A tryptophan on a β-strand, flanked by alanine and isoleucine, is the landmark of this site, which spreads across strands and neighbouring helices of a stress-response A/B barrel domain-containing protein from Acidobacteriota. The binder is a nanobody.

Target: MAVIMRLVQQFEHSKREEFIALEKQFAALEHRGILPRGERLIPISSRDPGNTLIWQASFKDLCAAQAALKLFETNPEHTELAHKQKHFFKDAWIEFYEVLEC

Starting nanobody: QVQLQESGGGLVQAGGSLRLSCAASGFLFEAARLGWYRQAPGKEREFVAAINFIGLTRYADSVKGRFTISRDNAKNTVYLQMNSLKPEDTAVYYCAASLSSSSGTFDYWGQGTQVTVSS

The predicted pose of the binder on its target:
Amino acid sequence: MAVIMRLVQQFEHSKREEFIALEKQFAALEHRGILPRGERLIPISSRDPGNTLIWQASFKDLCAAQAALKLFETNPEHTELAHKQKHFFKDAWIEFYEVLEC
Amino acid sequence: QVQLQESGGGLVQAGGSLRLSCAASGFLFEAARLGWYRQAPGKEREFVAAINFIGLTRYADSVKGRFTISRDNAKNTVYLQMNSLKPEDTAVYYCAASLSSSSGTFDYWGQGTQVTVSS
Repeated sequence: MAVIMRLVQQFEHSKREEFIALEKQFAALEHRGILPRGERLIPISSRDPGNTLIWQASFKDLCAAQAALKLFETNPEHTELAHKQKHFFKDAWIEFYEVLEC
Repeated sequence: QVQLQESGGGLVQAGGSLRLSCAASGFLFEAARLGWYRQAPGKEREFVAAINFIGLTRYADSVKGRFTISRDNAKNTVYLQMNSLKPEDTAVYYCAASLSSSSGTFDYWGQGTQVTVSS
């Protein structure tokens, strides 16, 4: 069952540029095949406030999504960037969605 | 199904330290927001500390600088390190978890562990 994982990331308003600069470095790791590839979404019209950046990716099942979470915790290139980015967060959480086939 | 089990409570003298542990099962721990609450006799349950999935922490003003929340995703365990304990810290301490990221509330609660701080 295909699963969408969404990382909902709220950054401090004054740290938008710093937060996005680090997201580009995370994206570089994804393009090198080190991390799962995802999309980065910024609100245009949503319930999320303007200081939100969503990273989302599709996985073949929940187990694959859990493996990605483990990789985020254990991969040293990811953890180095995550440590730098932590200073710019206001809050963050994860959402999982099952893809409804129509 | 979802289980939260606190341990590490007990009797300690003022100025002492305790470390509480909460072992969790039955949910995707690494995605959860985790927290500690406490309830003293005759008082409402009050917020102590919370930690989100990326390790951002929040504390009640009354414990800031003395208590530290942490999580170990490999062990499915959340901790509360309590230093410089005071008699007013005496309470039943509860572990809490939420997978409902947008609500800001906790859905699952442990049975609690007693912490008693004597003068």

All structures here are computed, and every verdict on binding is a prediction from the modelled interface rather than a measurement. Numbering runs sequentially along each chain, not by an antibody scheme.

The tryptophan is the target's W93. At the start, the nanobody's CDR2 covers the stretch around it, CDR1 reaches target Q66, L69, I94 and F96, and framework N73 rests against target E73. Each design makes substitutions in the incumbent, the best nanobody so far.

## Design 1: CDR2 and CDR3

N52K+S101D is predicted to bind far worse than the start. In CDR2, N52 hydrogen-bonds to target D91 and the backbone of A92, while S101 in CDR3 grazes target W93 and E95. The variant cannot be placed reliably. Lysine may be too long for the asparagine's niche, or aspartate may repel E95.

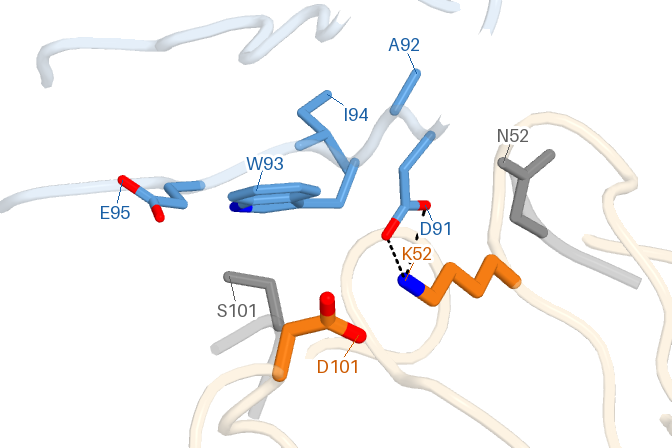
N52K+S101D beside target D91 to E95, with old side chains in gray, new ones in orange and target residues in blue. Each close-up shows one of several predicted models, with close polar atoms joined by dashes; the text goes by what most predictions agree on, which may be fewer bonds.

## Design 2: CDR1 and CDR2

With L28W+R33L+G55N, predicted binding is worse. The tryptophan extends CDR1's reach to target L62, A65 and L69, and the backbone of N55 bonds to target K86. However, leucine cannot keep R33's salt bridge to target D91, and N52 also loses its bond there. Those polar losses may outweigh the added packing.

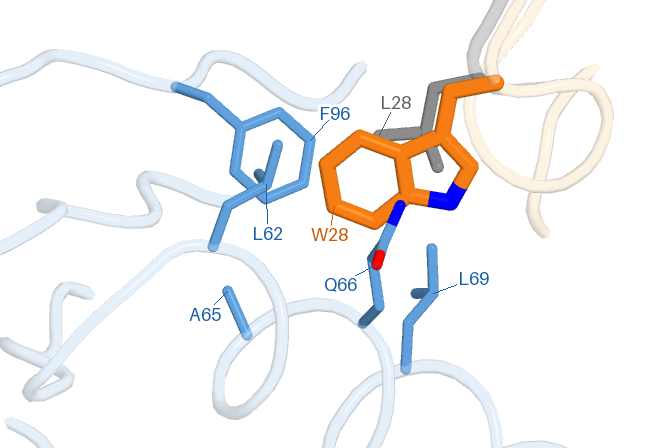
L28W among target L62, A65, Q66, L69 and F96.

## Design 3: position 101

S101L is predicted to bind about as well as the start, which remains the incumbent. Leucine lies against target E95, which serine only brushes, but a hydrocarbon probably gains little beside a charged residue.

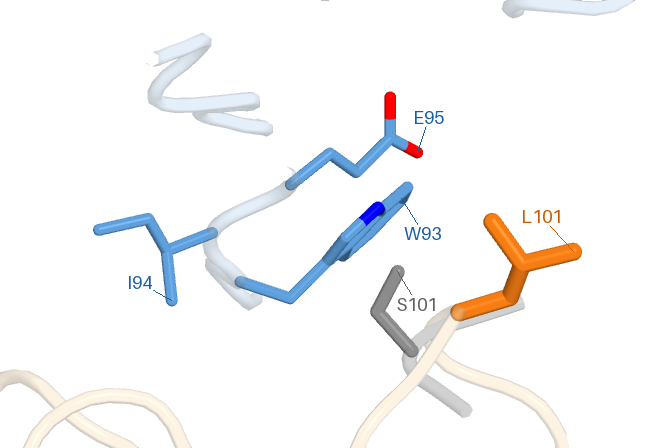
S101L with target W93, I94 and E95.

## Design 4: positions 53 and 100

F53Y+S100G is predicted to bind better and becomes the incumbent. Tyrosine keeps the CDR2 ring against target L7, A92, W93 and I94, while glycine brings position 100 into light contact with W93 and I94. Elsewhere, binder E30 gains a salt bridge to target K70, and binder N73 a hydrogen bond to target E73. Either substitution could be responsible.

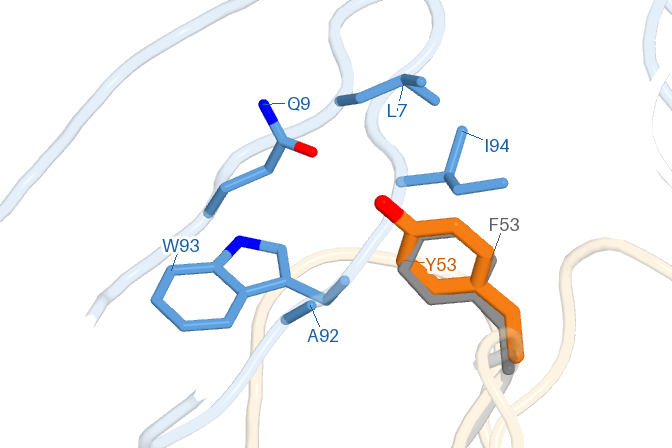
F53Y with target L7, Q9, A92, W93 and I94.

## Design 5: positions 28, 30 and 53

L28T+E30S+Y53F is predicted to bind worse. T28 trades leucine's packing on target Q66 and F96 for a hydrogen bond to Q66. The short, neutral S30 loses the bridge to target K70 and most contact with L69. Residue 53 keeps its neighbours, which suggests, without proving, that the cost lies in CDR1.

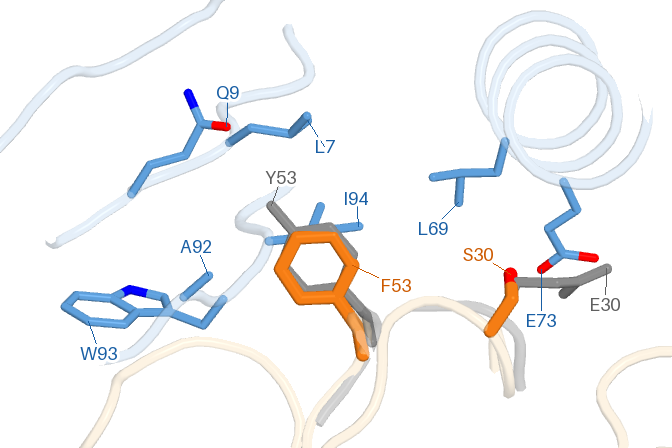
Y53F and E30S, with target residues including L69, E73 and W93.

## Design 6: position 101

S101T leaves predicted binding essentially unchanged and is not kept. Threonine merely skims target W93, so this position again looks peripheral.

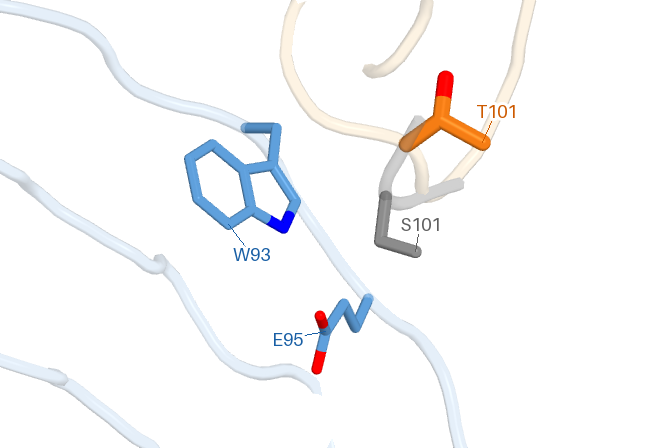
S101T beside target W93 and E95.

## Design 7: positions 52, 54 and 100

For N52D+I54R+G100S, the prediction is far worse binding, with no dependable model of the complex. Aspartate would put a negative charge beside target D91, and arginine would bring a positive one where I54 meets the nonpolar target residues F89 and A92. Either could hurt, as could losing the glycine.

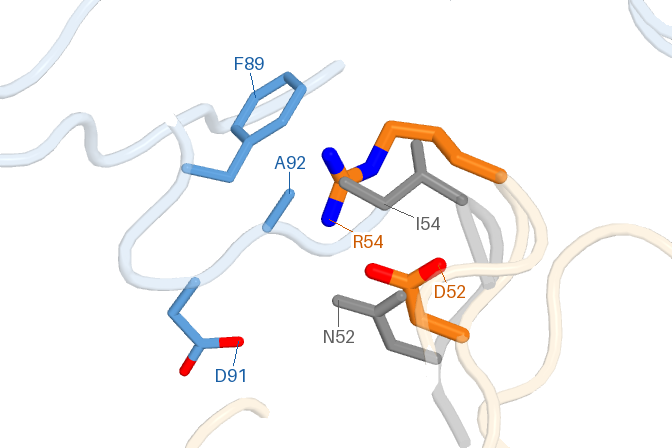
I54R and N52D with target F89, D91 and A92.

## Design 8: positions 56 and 100

L56Y+G100R is also predicted to bind far worse. In the incumbent, L56 leans on target F89 and G100 lies close to target W93 and I94. Both replacements are larger, so crowding is plausible, but there is no trustworthy pose to confirm it.

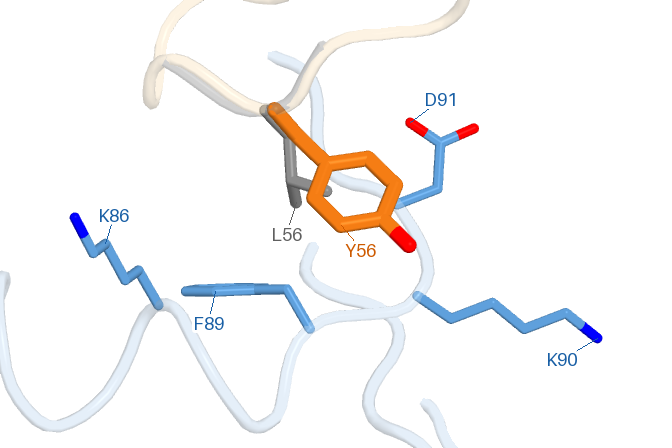
L56Y with target K86, F89, K90 and D91.

## Design 9: position 56

L56V is predicted to bind worse. Valine only grazes target K86, F89 and K90, suggesting that leucine's extra reach to F89 matters. The binder also loses E30's salt bridge and the hydrogen bonds from G55 and N73.

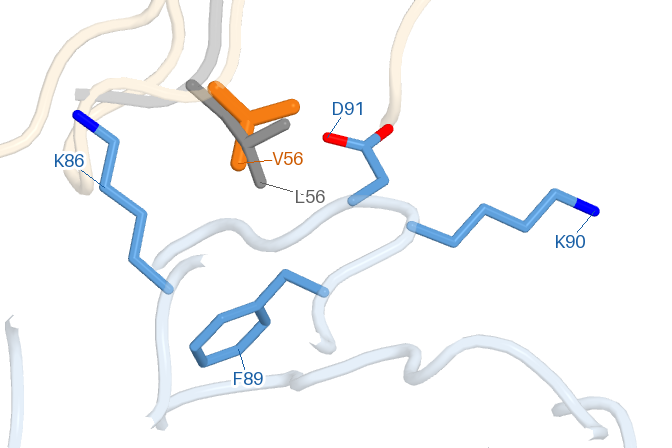
L56V near target K86, F89, K90 and D91.

## Design 10: position 54

I54Y alone makes predicted binding far worse, and no convincing complex emerges. Isoleucine fits against target F89 and A92, in a space that probably cannot take a long, rigid ring with a polar tip.

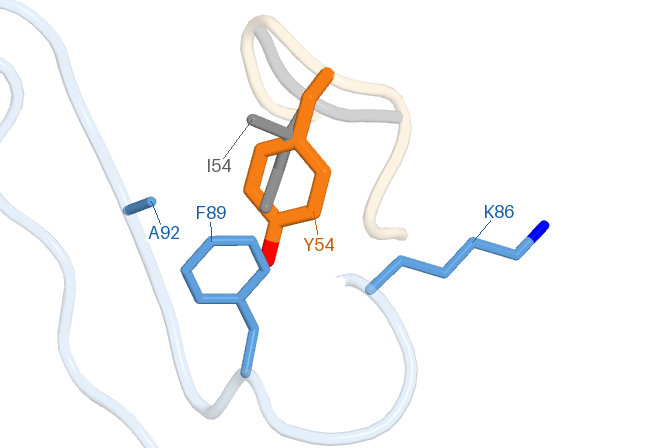
I54Y with target K86, F89 and A92.

## Design 11: position 55

G55R is predicted to bind better and is carried forward. This CDR2 position keeps its backbone hydrogen bond to target K86 and now has a side chain that forms a salt bridge with E73 on a target helix. That apparently outweighs losing the bridge from binder E30 to target K70.

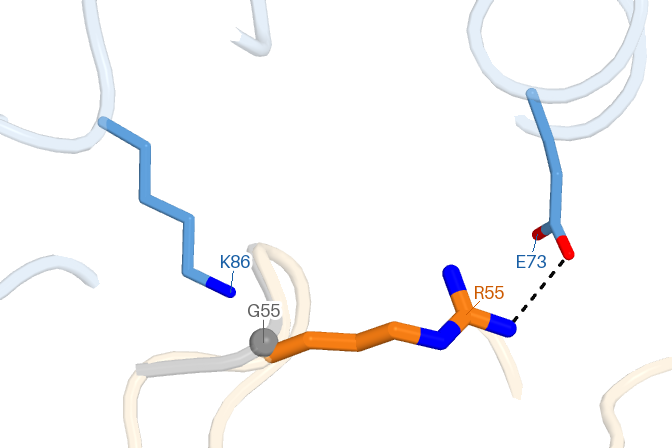
G55R with target E73 and K86.

## Design 12: position 55

Reversing the charge with R55E gives worse predicted binding, so arginine stays. The backbone bond to target K86 survives while the bridge to E73 goes, supporting the idea that arginine's charge is what helps.

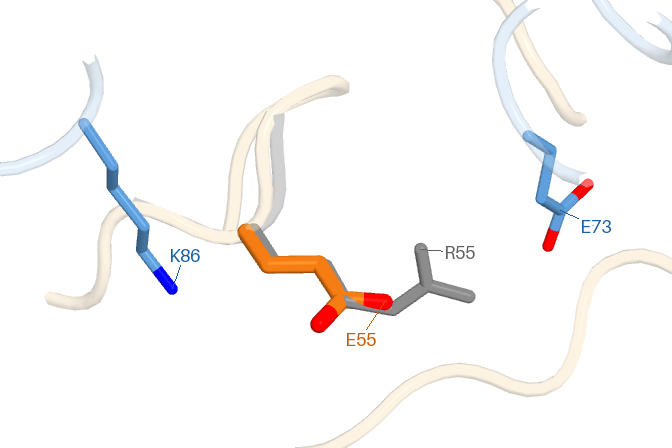
R55E with target E73 and K86.

## Design 13: positions 28 and 100

L28F+G100Y is predicted to bind worse. F28 adds contact with target L62, A65 and L69, as tryptophan does in design 2. But the incumbent's G100 now makes a backbone-to-backbone hydrogen bond with target I94, and Y100 holds no lasting contact. Glycine may allow a close approach that tyrosine prevents, though the two substitutions are not tested separately.

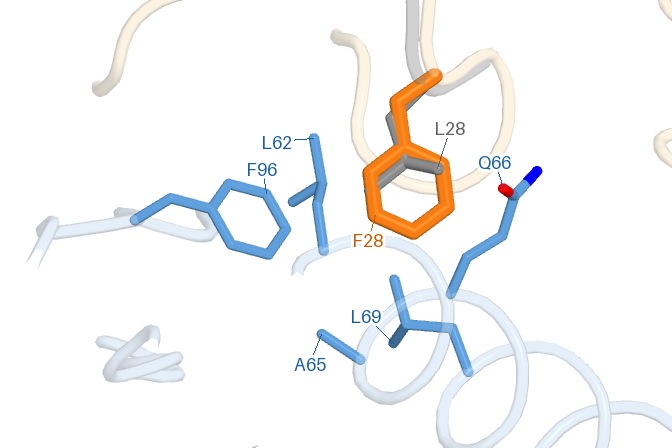
L28F among target L62, A65, Q66, L69 and F96.

## Design 14: positions 28, 98 and 102

L28T+S98A+S102P is predicted to bind better, and all three substitutions enter the incumbent. T28 hydrogen-bonds to target Q66 and, unlike in design 5, retains packing against Q66 and F96. P102 rests on target W93, as the serine does, and residue 98 makes no stable contact either way.

The backbone of binder S103 gains a bond to target D91, while binder E30 loses one to Q66 and Y53 leaves target L7. Proline may stiffen CDR3 in a useful shape, but no single substitution can take the credit.

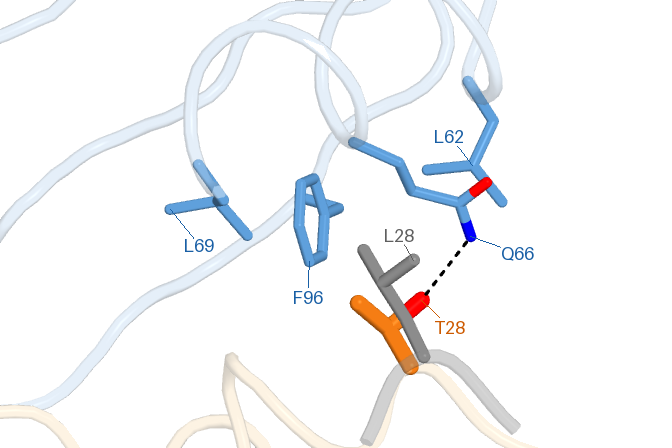
L28T with target L62, Q66, L69 and F96.

## Design 15: positions 31 and 102

Predicted binding is far worse with A31Y+P102V. Tyrosine keeps alanine's contacts with target I94 and F96 and adds L69, but seems to displace its CDR1 neighbours: T28 comes off F96 and E30 off L69. V102 also fails to hold proline's contact with target W93.

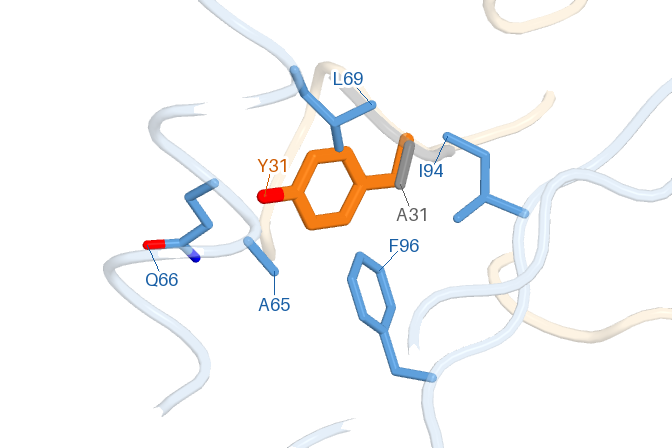
A31Y among target A65, Q66, L69, I94 and F96.

## Design 16: position 31

A31W by itself is predicted to bind far worse. The indole adds target L62 and L69 to alanine's contacts and hydrogen-bonds to Q66, yet binder T28 loses its hold on Q66 and F96. As with tyrosine, a large ring here appears to gain contact at the expense of the loop's fit.

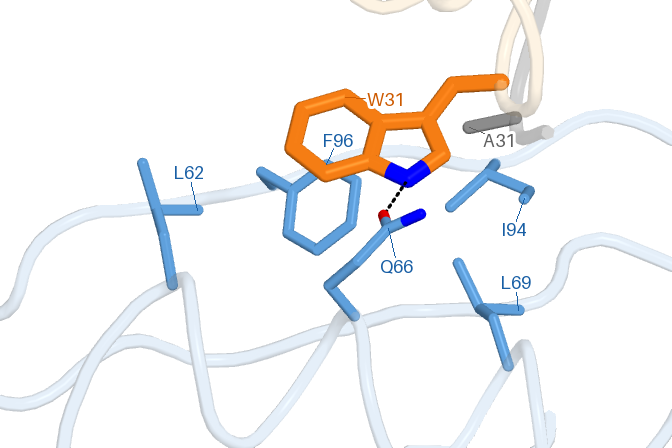
A31W among target L62, Q66, L69, I94 and F96.

## Design 17: positions 28, 30 and 102

T28H+E30L+P102R is predicted to bind worse. H28 still bonds to target Q66 but exchanges F96 for L62, and L30 lies against target L69 and K70. R102 stays on target W93 and adds salt bridges to D48 and E95. At target D91, binder R33 and N52 take over from S103. These contacts do not readily explain the decline.

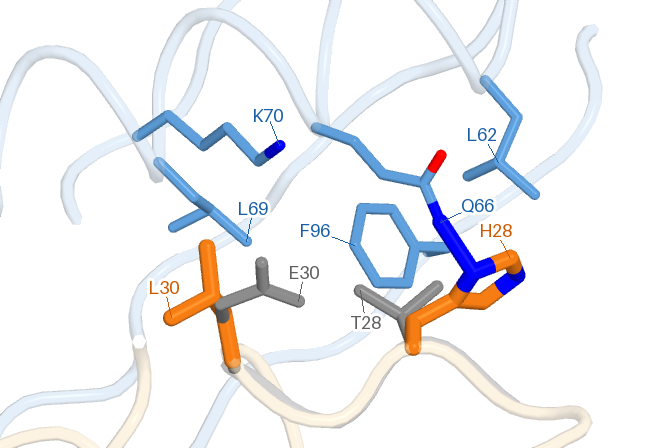
T28H and E30L with target L62, Q66, L69, K70 and F96.

## Design 18: position 53

Y53L leads to worse predicted binding. Leucine still touches target A92, W93 and I94, but the bonds from binder N52 and G100 to that strand's backbone disappear. A flat aromatic ring may seat the surrounding loops better than a branched chain does.

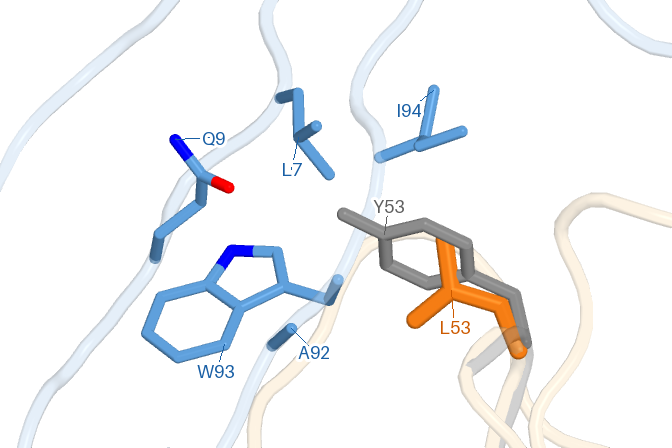
Y53L with target L7, Q9, A92, W93 and I94.

## Design 19: positions 31, 53 and 101

A31Y+Y53M+S101M is predicted to bind far worse, and its placement is too uncertain to read contacts from. It combines bulk at 31, beside target I94 and F96, with loss of the ring on target W93. Earlier designs make both likelier causes than the peripheral methionine at 101.

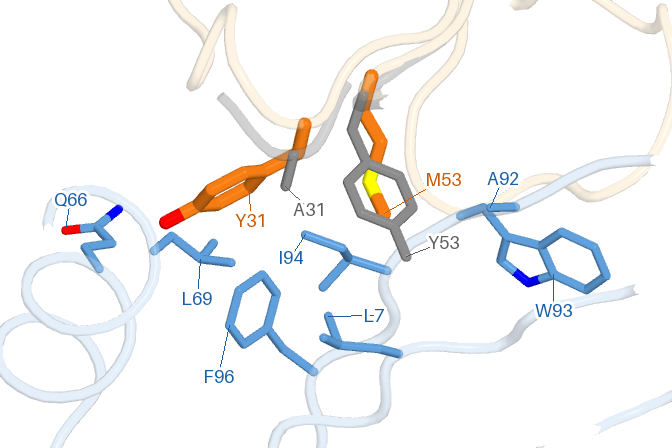
Y53M and A31Y, with target residues including L69, W93, I94 and F96.

## What this target wants

The best nanobody is design 14, carrying L28T+F53Y+G55R+S98A+S100G+S102P. It is predicted to bind far better than the start, and its interface is modelled with confidence.

Final nanobody: QVQLQESGGGLVQAGGSLRLSCAASGFTFEAARLGWYRQAPGKEREFVAAINYIRLTRYADSVKGRFTISRDNAKNTVYLQMNSLKPEDTAVYYCAAALGSPSGTFDYWGQGTQVTVSS

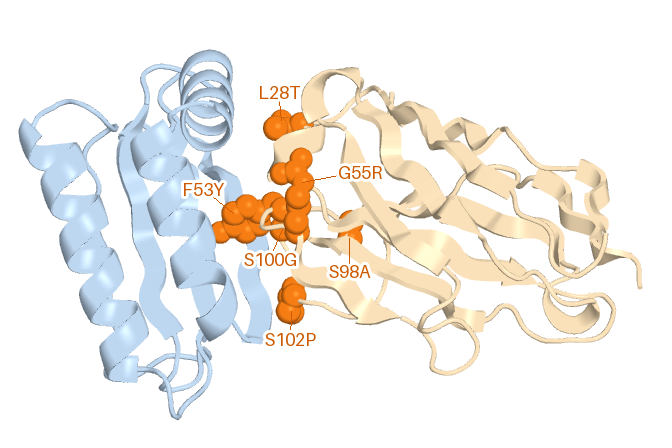
The final complex, with the target in pale blue, the binder in pale orange and side chains that differ from the start as orange spheres.

The predictions favor a close fit along the target strand around W93. On the binder, that means an aromatic ring at 53, isoleucine at 54 and leucine at 56 against target F89, and N52 and G100 bonding to the strand's backbone. Binder P102 on W93 and S103 at target D91 complete this face, although the roles of 52, 100, 102 and 103 are never isolated.

Toward the helices, the clearest predicted gain comes from a positive side chain at 55 that reaches target E73. Position 31 is best left small against target I94 and F96, leaving room for binder T28 at Q66 and E30 at L69. Position 101 tolerates serine, threonine or leucine.

The predictions disfavor large rings at 31, tyrosine at 54, leucine at 53, an acid at 55 and a shorter chain at 56. Charge at 52 and bulk at 28 or 100 are suspect too, though seen only in combinations. At this site, reaching more target residues often fails to improve predicted binding when existing hydrogen bonds are lost along the way.